Editing a minibinder against DNA polymerase III subunit chi

The target is DNA polymerase III subunit chi: MTELLFYHLQRRPLESVLPPILEKSLARGWRVVVQASSDERVDALDAHLWTYRDDGFLPHGTDRDGLAAEHPVVLTVRDHNPNGAVVRVLVERAPVPADAATYQRIVVMFDGEDDEAVAAARVTWREKKAEGFEVTYWQCDETGRWQKRG

The starting binder has 82 residues: MSEEEREREDREYREILKEVAEILREKLEELRENADEENRKRIDWLLRQIDYQVRSPKKAEKPVKKAIDILLNFYEKVERKQ

A model of the two together, with the target as the first chain:
């Protein structure tokens, strides 16, 4: 059963939340595709995933480097799955794909300070819950701890 | 600079990068032998990126820089223990 995880980003930037999620997926032997809405975001995340740790790295590439099938994590703006990922991470309002049910897990990350993004994510949450997906909604409390809201 | 000079400098730069990559490979393989299985897989992946992309210096820049950072971090820890 495909899980949809909604991350309401508040007080925590995407750059601090994404790497731990990717690390957990890789620890389970799962490949990941991360879809963003702009090449600028893909390039920024690519650079970040090389540098967020001094003593380590996440193995990753973009779909433009010609080696997508070799990467445990692929960053893309396109609605495709070039590395056989079973986890799909959606950032910057990238849409839930039509083939969502083929994934083990879909992670929807959205800016909690953007009212339109929050509204859109909550609509998607309700729609996917009604379609029978197993959905979980996470939001940080005032101390920065993740709380399950639905 | 002429296009011919640019091409020659690019070839010379690729040759230097290839030599640097061989040195990094040797040191990373030493680190790999003492790593746990997950880190061995990541080092193997990193080595493949360096090998595959050495023909394109810009594509090799980030894997090479990361390899250097990892090795420097390791040797700094060794120096502190001495």
């Amino acid at each position: 059963m495909t899980e949809l995880l909604f991350y309401h980003l508040q007080r925590r930037p995407l750059e601090s939340v994404l790497p731990p999620i990717l690390e957990k997926s890789l620890a389970r032997g799962w490949r990941v595709v991360v879809q963003a809405s702009s090449d600028e975001r893909v390039d920024a995340l690519d650079a970040h995933l090389w540098t967020y740790r001094d003593d380590g790295f996440l193995p990753h590439g973009t779909d433009r480097d010609g080696l997508a099938a070799e990467h445990p994590v692929v960053l893309t703006v396109r609605d495709h799955n070039p590395n056989g990922a079973v986890v799909r991470v959606l950032v910057e309002r990238a849409p839930v794909p039509a083939d969502a049910a083929t994934y083990q897990r879909i992670v929807v990350m959205f800016d909690g300070e953007d009212d339109e993004a929050v509204a859109a994510a909550r609509v998607t949450w309700r729609e996917k819950k009604a379609e029978g997906f197993e959905v979980t909604y996470w939001q940080c409390d005032e101390t920065g701890r993740w709380q399950k809201r639905g | 600079m002429s296009e011919e000079e640019r091409e020659r400098e690019d070839r010379e730069y690729r040759e230097i990068l290839k030599e640097v990559a061989e040195i990094l490979r040797e040191k990373l393989e030493e680190l790999r032998e003492n790593a746990d299985e997950e880190n061995r897989k990541r080092i193997d992946w990193l080595l493949r990126q360096i090998d595959y992309q050495v023909r394109s210096p810009k594509k090799a820049e980030k894997p090479v820089k990361k390899a250097i950072d990892i090795l420097l971090n390791f040797y700094e820890k060794v120096e502190r223990k001495q």

All structures here are predicted, and every verdict on binding is computed from them rather than measured.

The first variant makes the edit D69Q in the binder's third helix, where D69 only grazes the target's D54. The edit leaves the design a stronger predicted binder, and it becomes the reference, the best design so far. Q69 rests against D54 and hydrogen-bonds to it, while binder N73 leaves target D55 to bond with the D54 backbone. A neutral amide probably suits this acidic loop better than another negative charge.

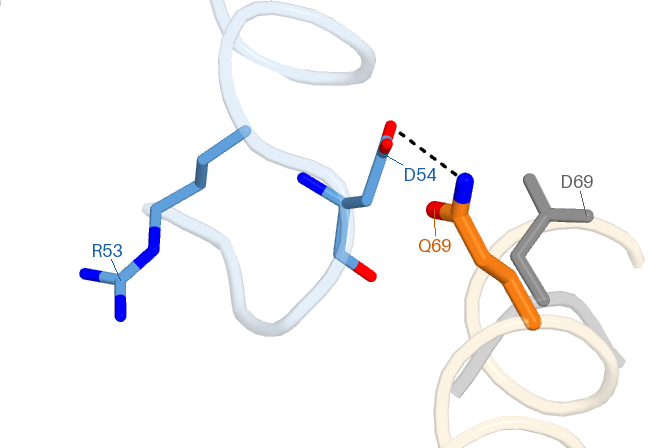
D69Q beside target R53 and D54, with the old side chain gray, the new one orange and target residues blue. Only one of the repeated predictions is pictured each time, with dashes for its possible hydrogen bonds; the text goes by what most predictions agree on, which may be fewer bonds.

Next come Y52R and K66S. Binder Y52 lies against target L67, while K66 hydrogen-bonds to the target backbone at W50, R53 and G56 and leans on W50 and F57. Predicted affinity falls, so the reference stands. R52 gains a salt bridge to target E70, but S66 keeps only its W50 contact, and binder Q69 loses target D54. Serine is probably too short to reach those backbone groups.

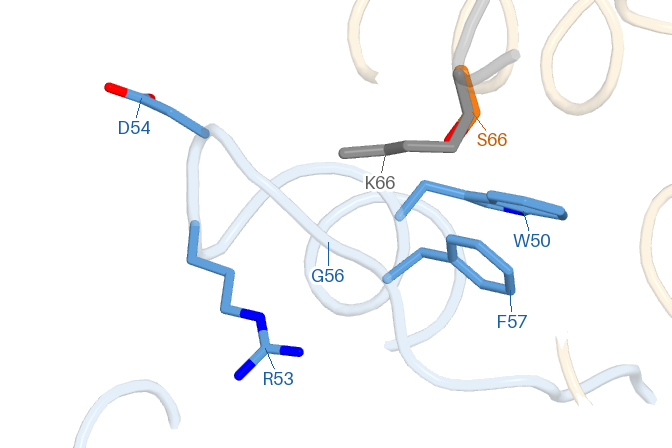
K66S with target W50, R53, D54, G56 and F57.

Q53P, R55S and K62R arrive together. In the binder's loop, Q53 brushes target L67 and R55 has no lasting partner; in the third helix, K62 forms a salt bridge with target D46 and touches W50. The prediction is a probable improvement, and all three edits join the reference. R62 keeps both contacts and adds target A47, while P53 and S55 make no stable contact. Arginine's broader packing may help, but so might a reshaped loop.

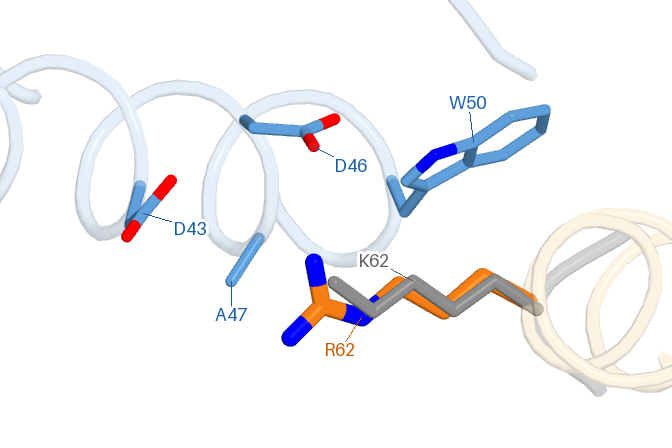
K62R with target D43, D46, A47 and W50.

The next variant pairs R42K with V54N. In the binder's second helix, R42 forms a salt bridge with target E23, bonds to the F57 backbone and lies against F57 and P59. The binder's loop residue V54 skims target L67. What the pair does, basically, is boost predicted binding, and both edits are kept. K42 loses E23 but holds the rest, N54 grazes target D65, and binder K59 gains a salt bridge to target D43. The contacts don't reveal which edit is responsible.

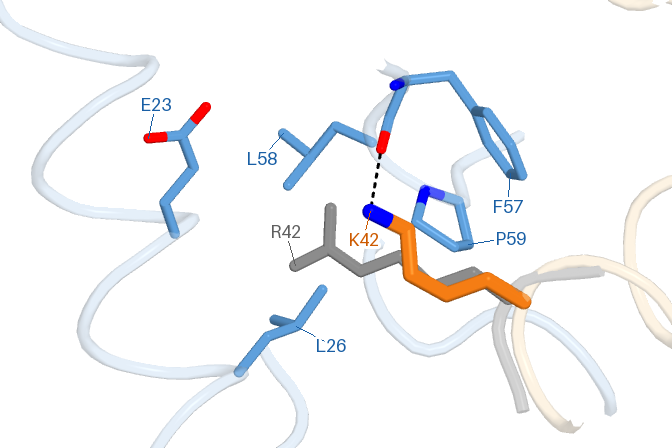
R42K with target E23, L26, F57, L58 and P59.

Q49K, Y52V and R62P follow. Binder Q49 lightly touches target L67 and H71, Y52 brushes L67, and R62 holds target D46, A47 and W50. In terms of modelled binding, this is a large step backward. K49 gains contacts with target W50, H60 and D65, and V52 sits against L67, but P62 retains only W50. Losing arginine's salt bridge probably contributes.

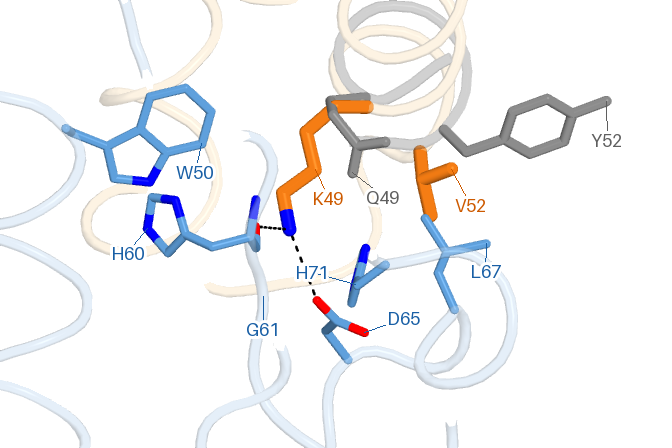
Q49K and Y52V with target W50, H60, D65, L67 and H71.

Y52F and K66G change the binder tyrosine near target L67 and the lysine bonded to the target backbone. Engineered into the reference, they greatly loosen predicted binding. No reliable bound arrangement emerges, so there are no contacts to read. Removing the whole lysine side chain seems a likelier cause than removing a hydroxyl.

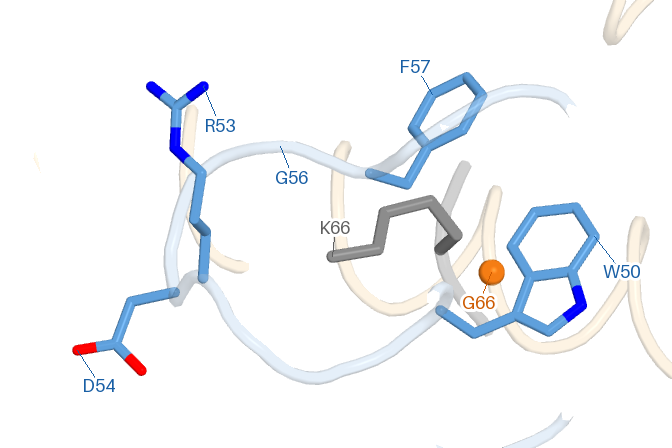
K66G with target W50, R53, D54, G56 and F57.

R62P alone replaces the arginine that meets target D46, A47 and W50. It leaves the design a weaker predicted binder. P62 touches only W50, and binder K59 loses its bridge to target D43. Proline has no charge and may also disturb the helix. The drop is smaller than with Q49K and Y52V included, suggesting that pair adds a cost of its own.

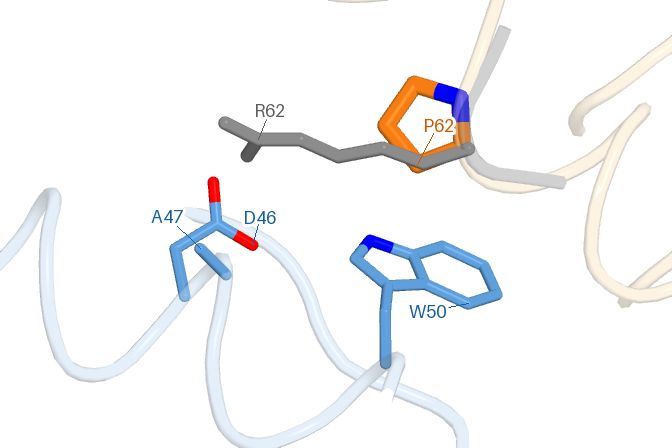
R62P with target D46, A47 and W50.

R48I and K66F replace a second-helix arginine paired with target E70 and the lysine lying across target W50 and F57. For this variant, computed affinity falls sharply. Both new side chains still touch the target, but their salt bridge and backbone bonds are gone, as is binder K42's bond to F57. Nonpolar contact apparently cannot replace these polar links.

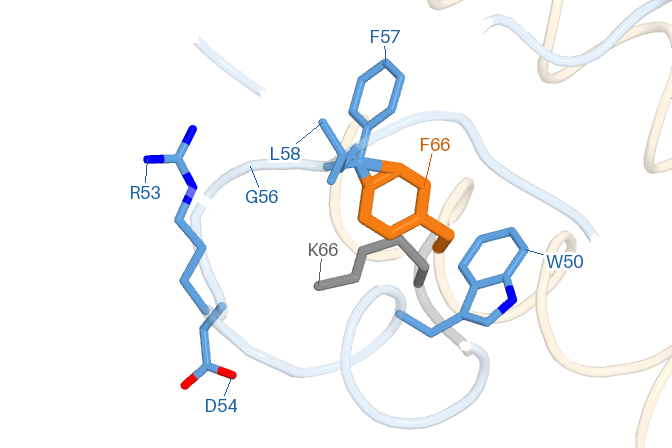
K66F with target W50, R53, G56 and F57.

K42R, Y52L and R62W alter binder residues facing target F57 and P59, L67, and D46, respectively. The model's verdict on this trio: probable impairment. R42 recovers target E23 but sits near the like-charged target R53, and L52 finds no regular partner. W62 covers target A47, W50 and T51. The salt bridges to target D43, D46 and E70 all disappear, which plausibly outweighs the gains.

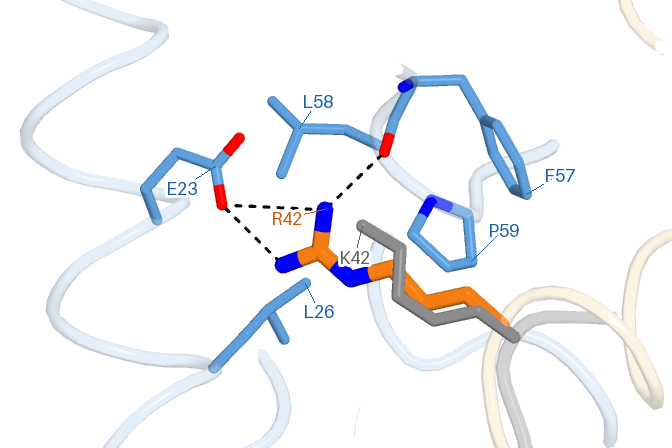
K42R with target E23, L26, F57, L58 and P59.

K42G swaps out the lysine that bonds to the target's F57 backbone and rests on F57 and P59. Its predicted effect is to reduce binding greatly. Glycine hardly reaches F57, and binder K59 loses target D43. The missing side chain probably explains much of this, though glycine may also soften the helix.

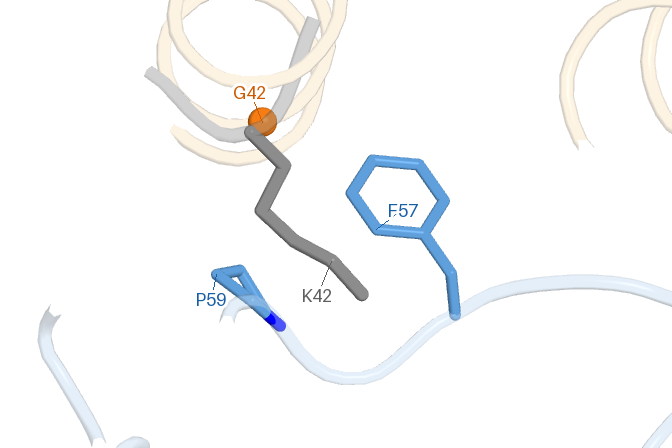
K42G with target F57 and P59.

K66S now appears alone, at the lysine bonded to target W50, R53 and G56. For predicted binding, it is a long step back from the reference, and the binder cannot be placed with confidence. This isolates the importance of K66. The earlier, milder drop came with Y52R and a different reference, either of which might have cushioned it.

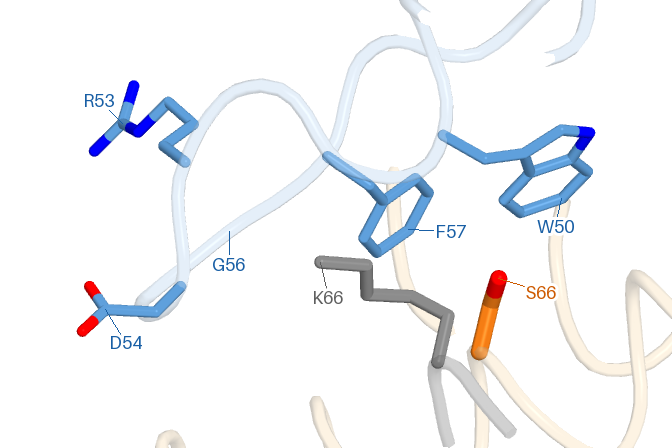
K66S with target W50, R53, D54, G56 and F57.

P63W changes a third-helix proline that sits against target W50. Built into the reference, it loosens modelled binding severely. There is no trustworthy complex to inspect, but a bulky indole may simply not fit where the compact proline meets W50.

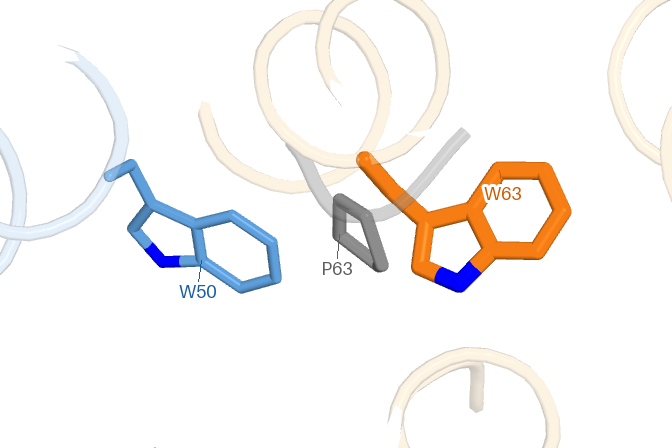
P63W with target W50.

R48Q and R62Y replace the binder arginines paired with target E70 and D46. They leave a binder that is expected to be weaker. Q48 still touches E70, and Y62 lies on target A47, W50 and T51, but neither forms a salt bridge. These acidic sites seem to prefer positive partners.

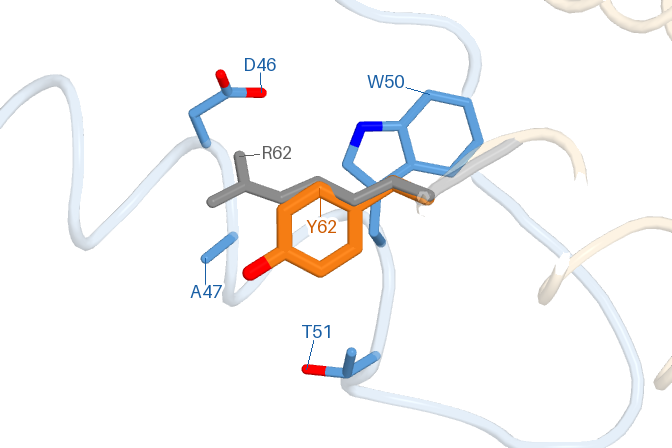
R62Y with target D46, A47, W50 and T51.

K66R and N73W edit two residues bonded to the target backbone, K66 at W50, R53 and G56, and N73 at D54. Predicted affinity drops steeply. R66 preserves its bonds but loses target F57, W73 trades its bond for packing against target D54 and D55, and binder Q69 lets go of D54. Either larger side chain could be upsetting the fit along this loop.

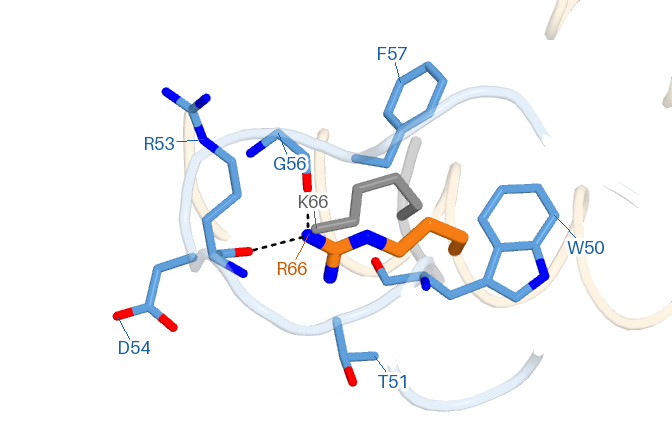
K66R with target W50, R53, D54, G56 and F57.

K42L and R48Y change the lysine at target F57 and P59 and the arginine at target E70. The computed result is a probable impairment, and a large one. Both replacements stay in contact, but the backbone bond and salt bridge vanish. Between them, binder W45 loses target W50, H60 and its hydrogen bond to H71, suggesting the second helix sits differently.

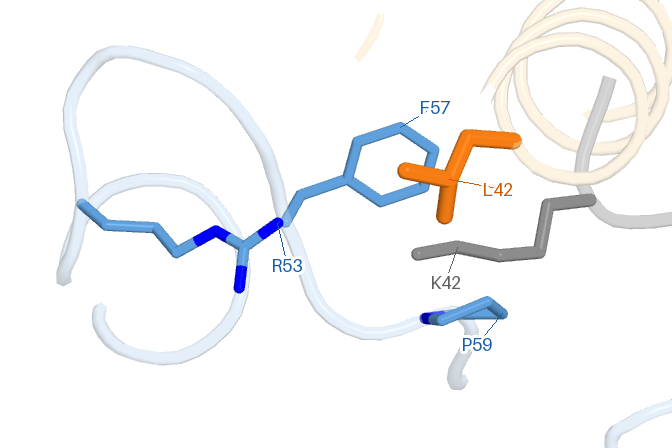
K42L with target R53, F57 and P59.

I16L, Q49N and Q69Y span all three binder helices. I16 has no consistent target contact, Q49 grazes target L67 and H71, and Q69 bonds to target D54. What they do is cut predicted binding drastically, leaving no dependable pose. Tyrosine may fit poorly beside D54, but the edits cannot be separated.

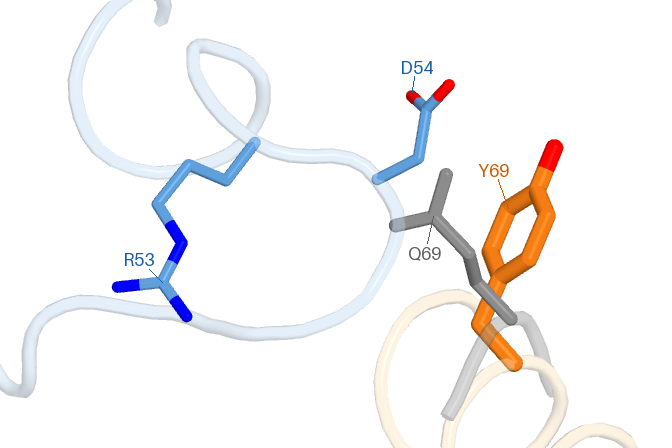
Q69Y with target R53 and D54.

Q49S and K66H replace the glutamine near target L67 and H71 and the lysine bonded to target W50, R53 and G56. In modelled binding, this is a major step backward, with no convincing placement on the target. Histidine probably lacks lysine's reach and steady charge, although Q49S may contribute.

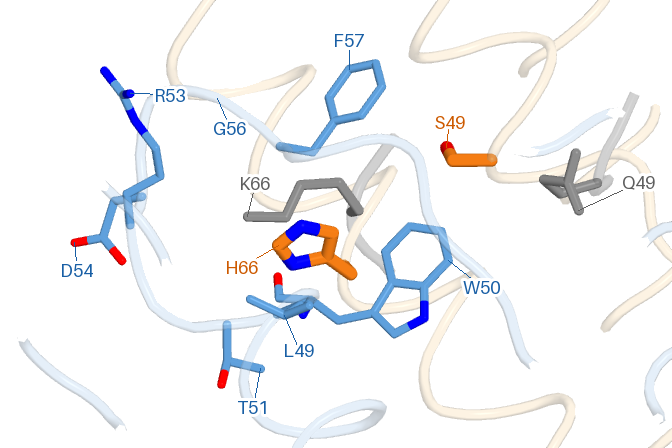
K66H and Q49S, laid onto the reference's pose, with target W50, R53, D54, G56 and F57.

The best design overall carries D69Q, Q53P, R55S, K62R, R42K and V54N. It has a confidently modelled interface and is predicted to bind far better than the start.

Its sequence is: MSEEEREREDREYREILKEVAEILREKLEELRENADEENRKKIDWLLRQIDYPNSSPKKAERPVKKAIQILLNFYEKVERKQ

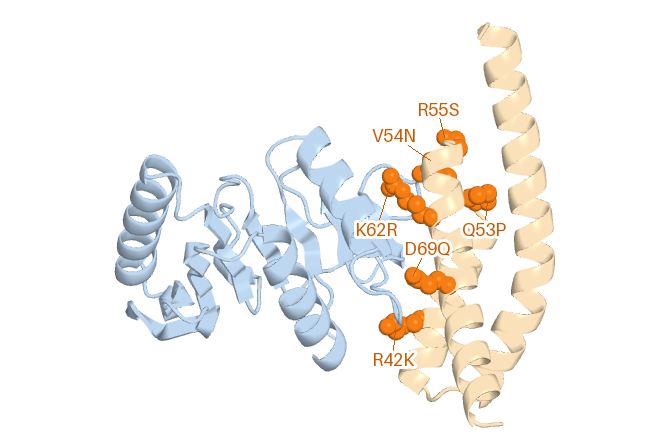
The final complex, with the target pale blue, the binder pale orange and side chains that differ from the start as orange spheres.

The predictions favor a binder that covers the target's W50 and F57 and surrounds that patch with polar links. Binder W45, L46, P63 and I70 supply the nonpolar core. Of these only P63 is tested, and the small ring does far better than tryptophan. Lysines at binder positions 42 and 66 suit the site, probably because their long chains lie along the target while their tips bond to its backbone. Every variant that replaces K66 fares worse, even the one with arginine, though most carry a second edit.

Around that core, the predictions favor neutral amides at binder 69 and 73 facing target D54, and positive side chains at binder 48, 59 and 62 facing target E70, D43 and D46. The case for 48, 59 and 73 rests on contacts or combined edits. The things to avoid are aspartate at 69, glycine at 42, proline at 62, bulk at 63, a short side chain at 66, and trading salt bridges or backbone hydrogen bonds for packing alone.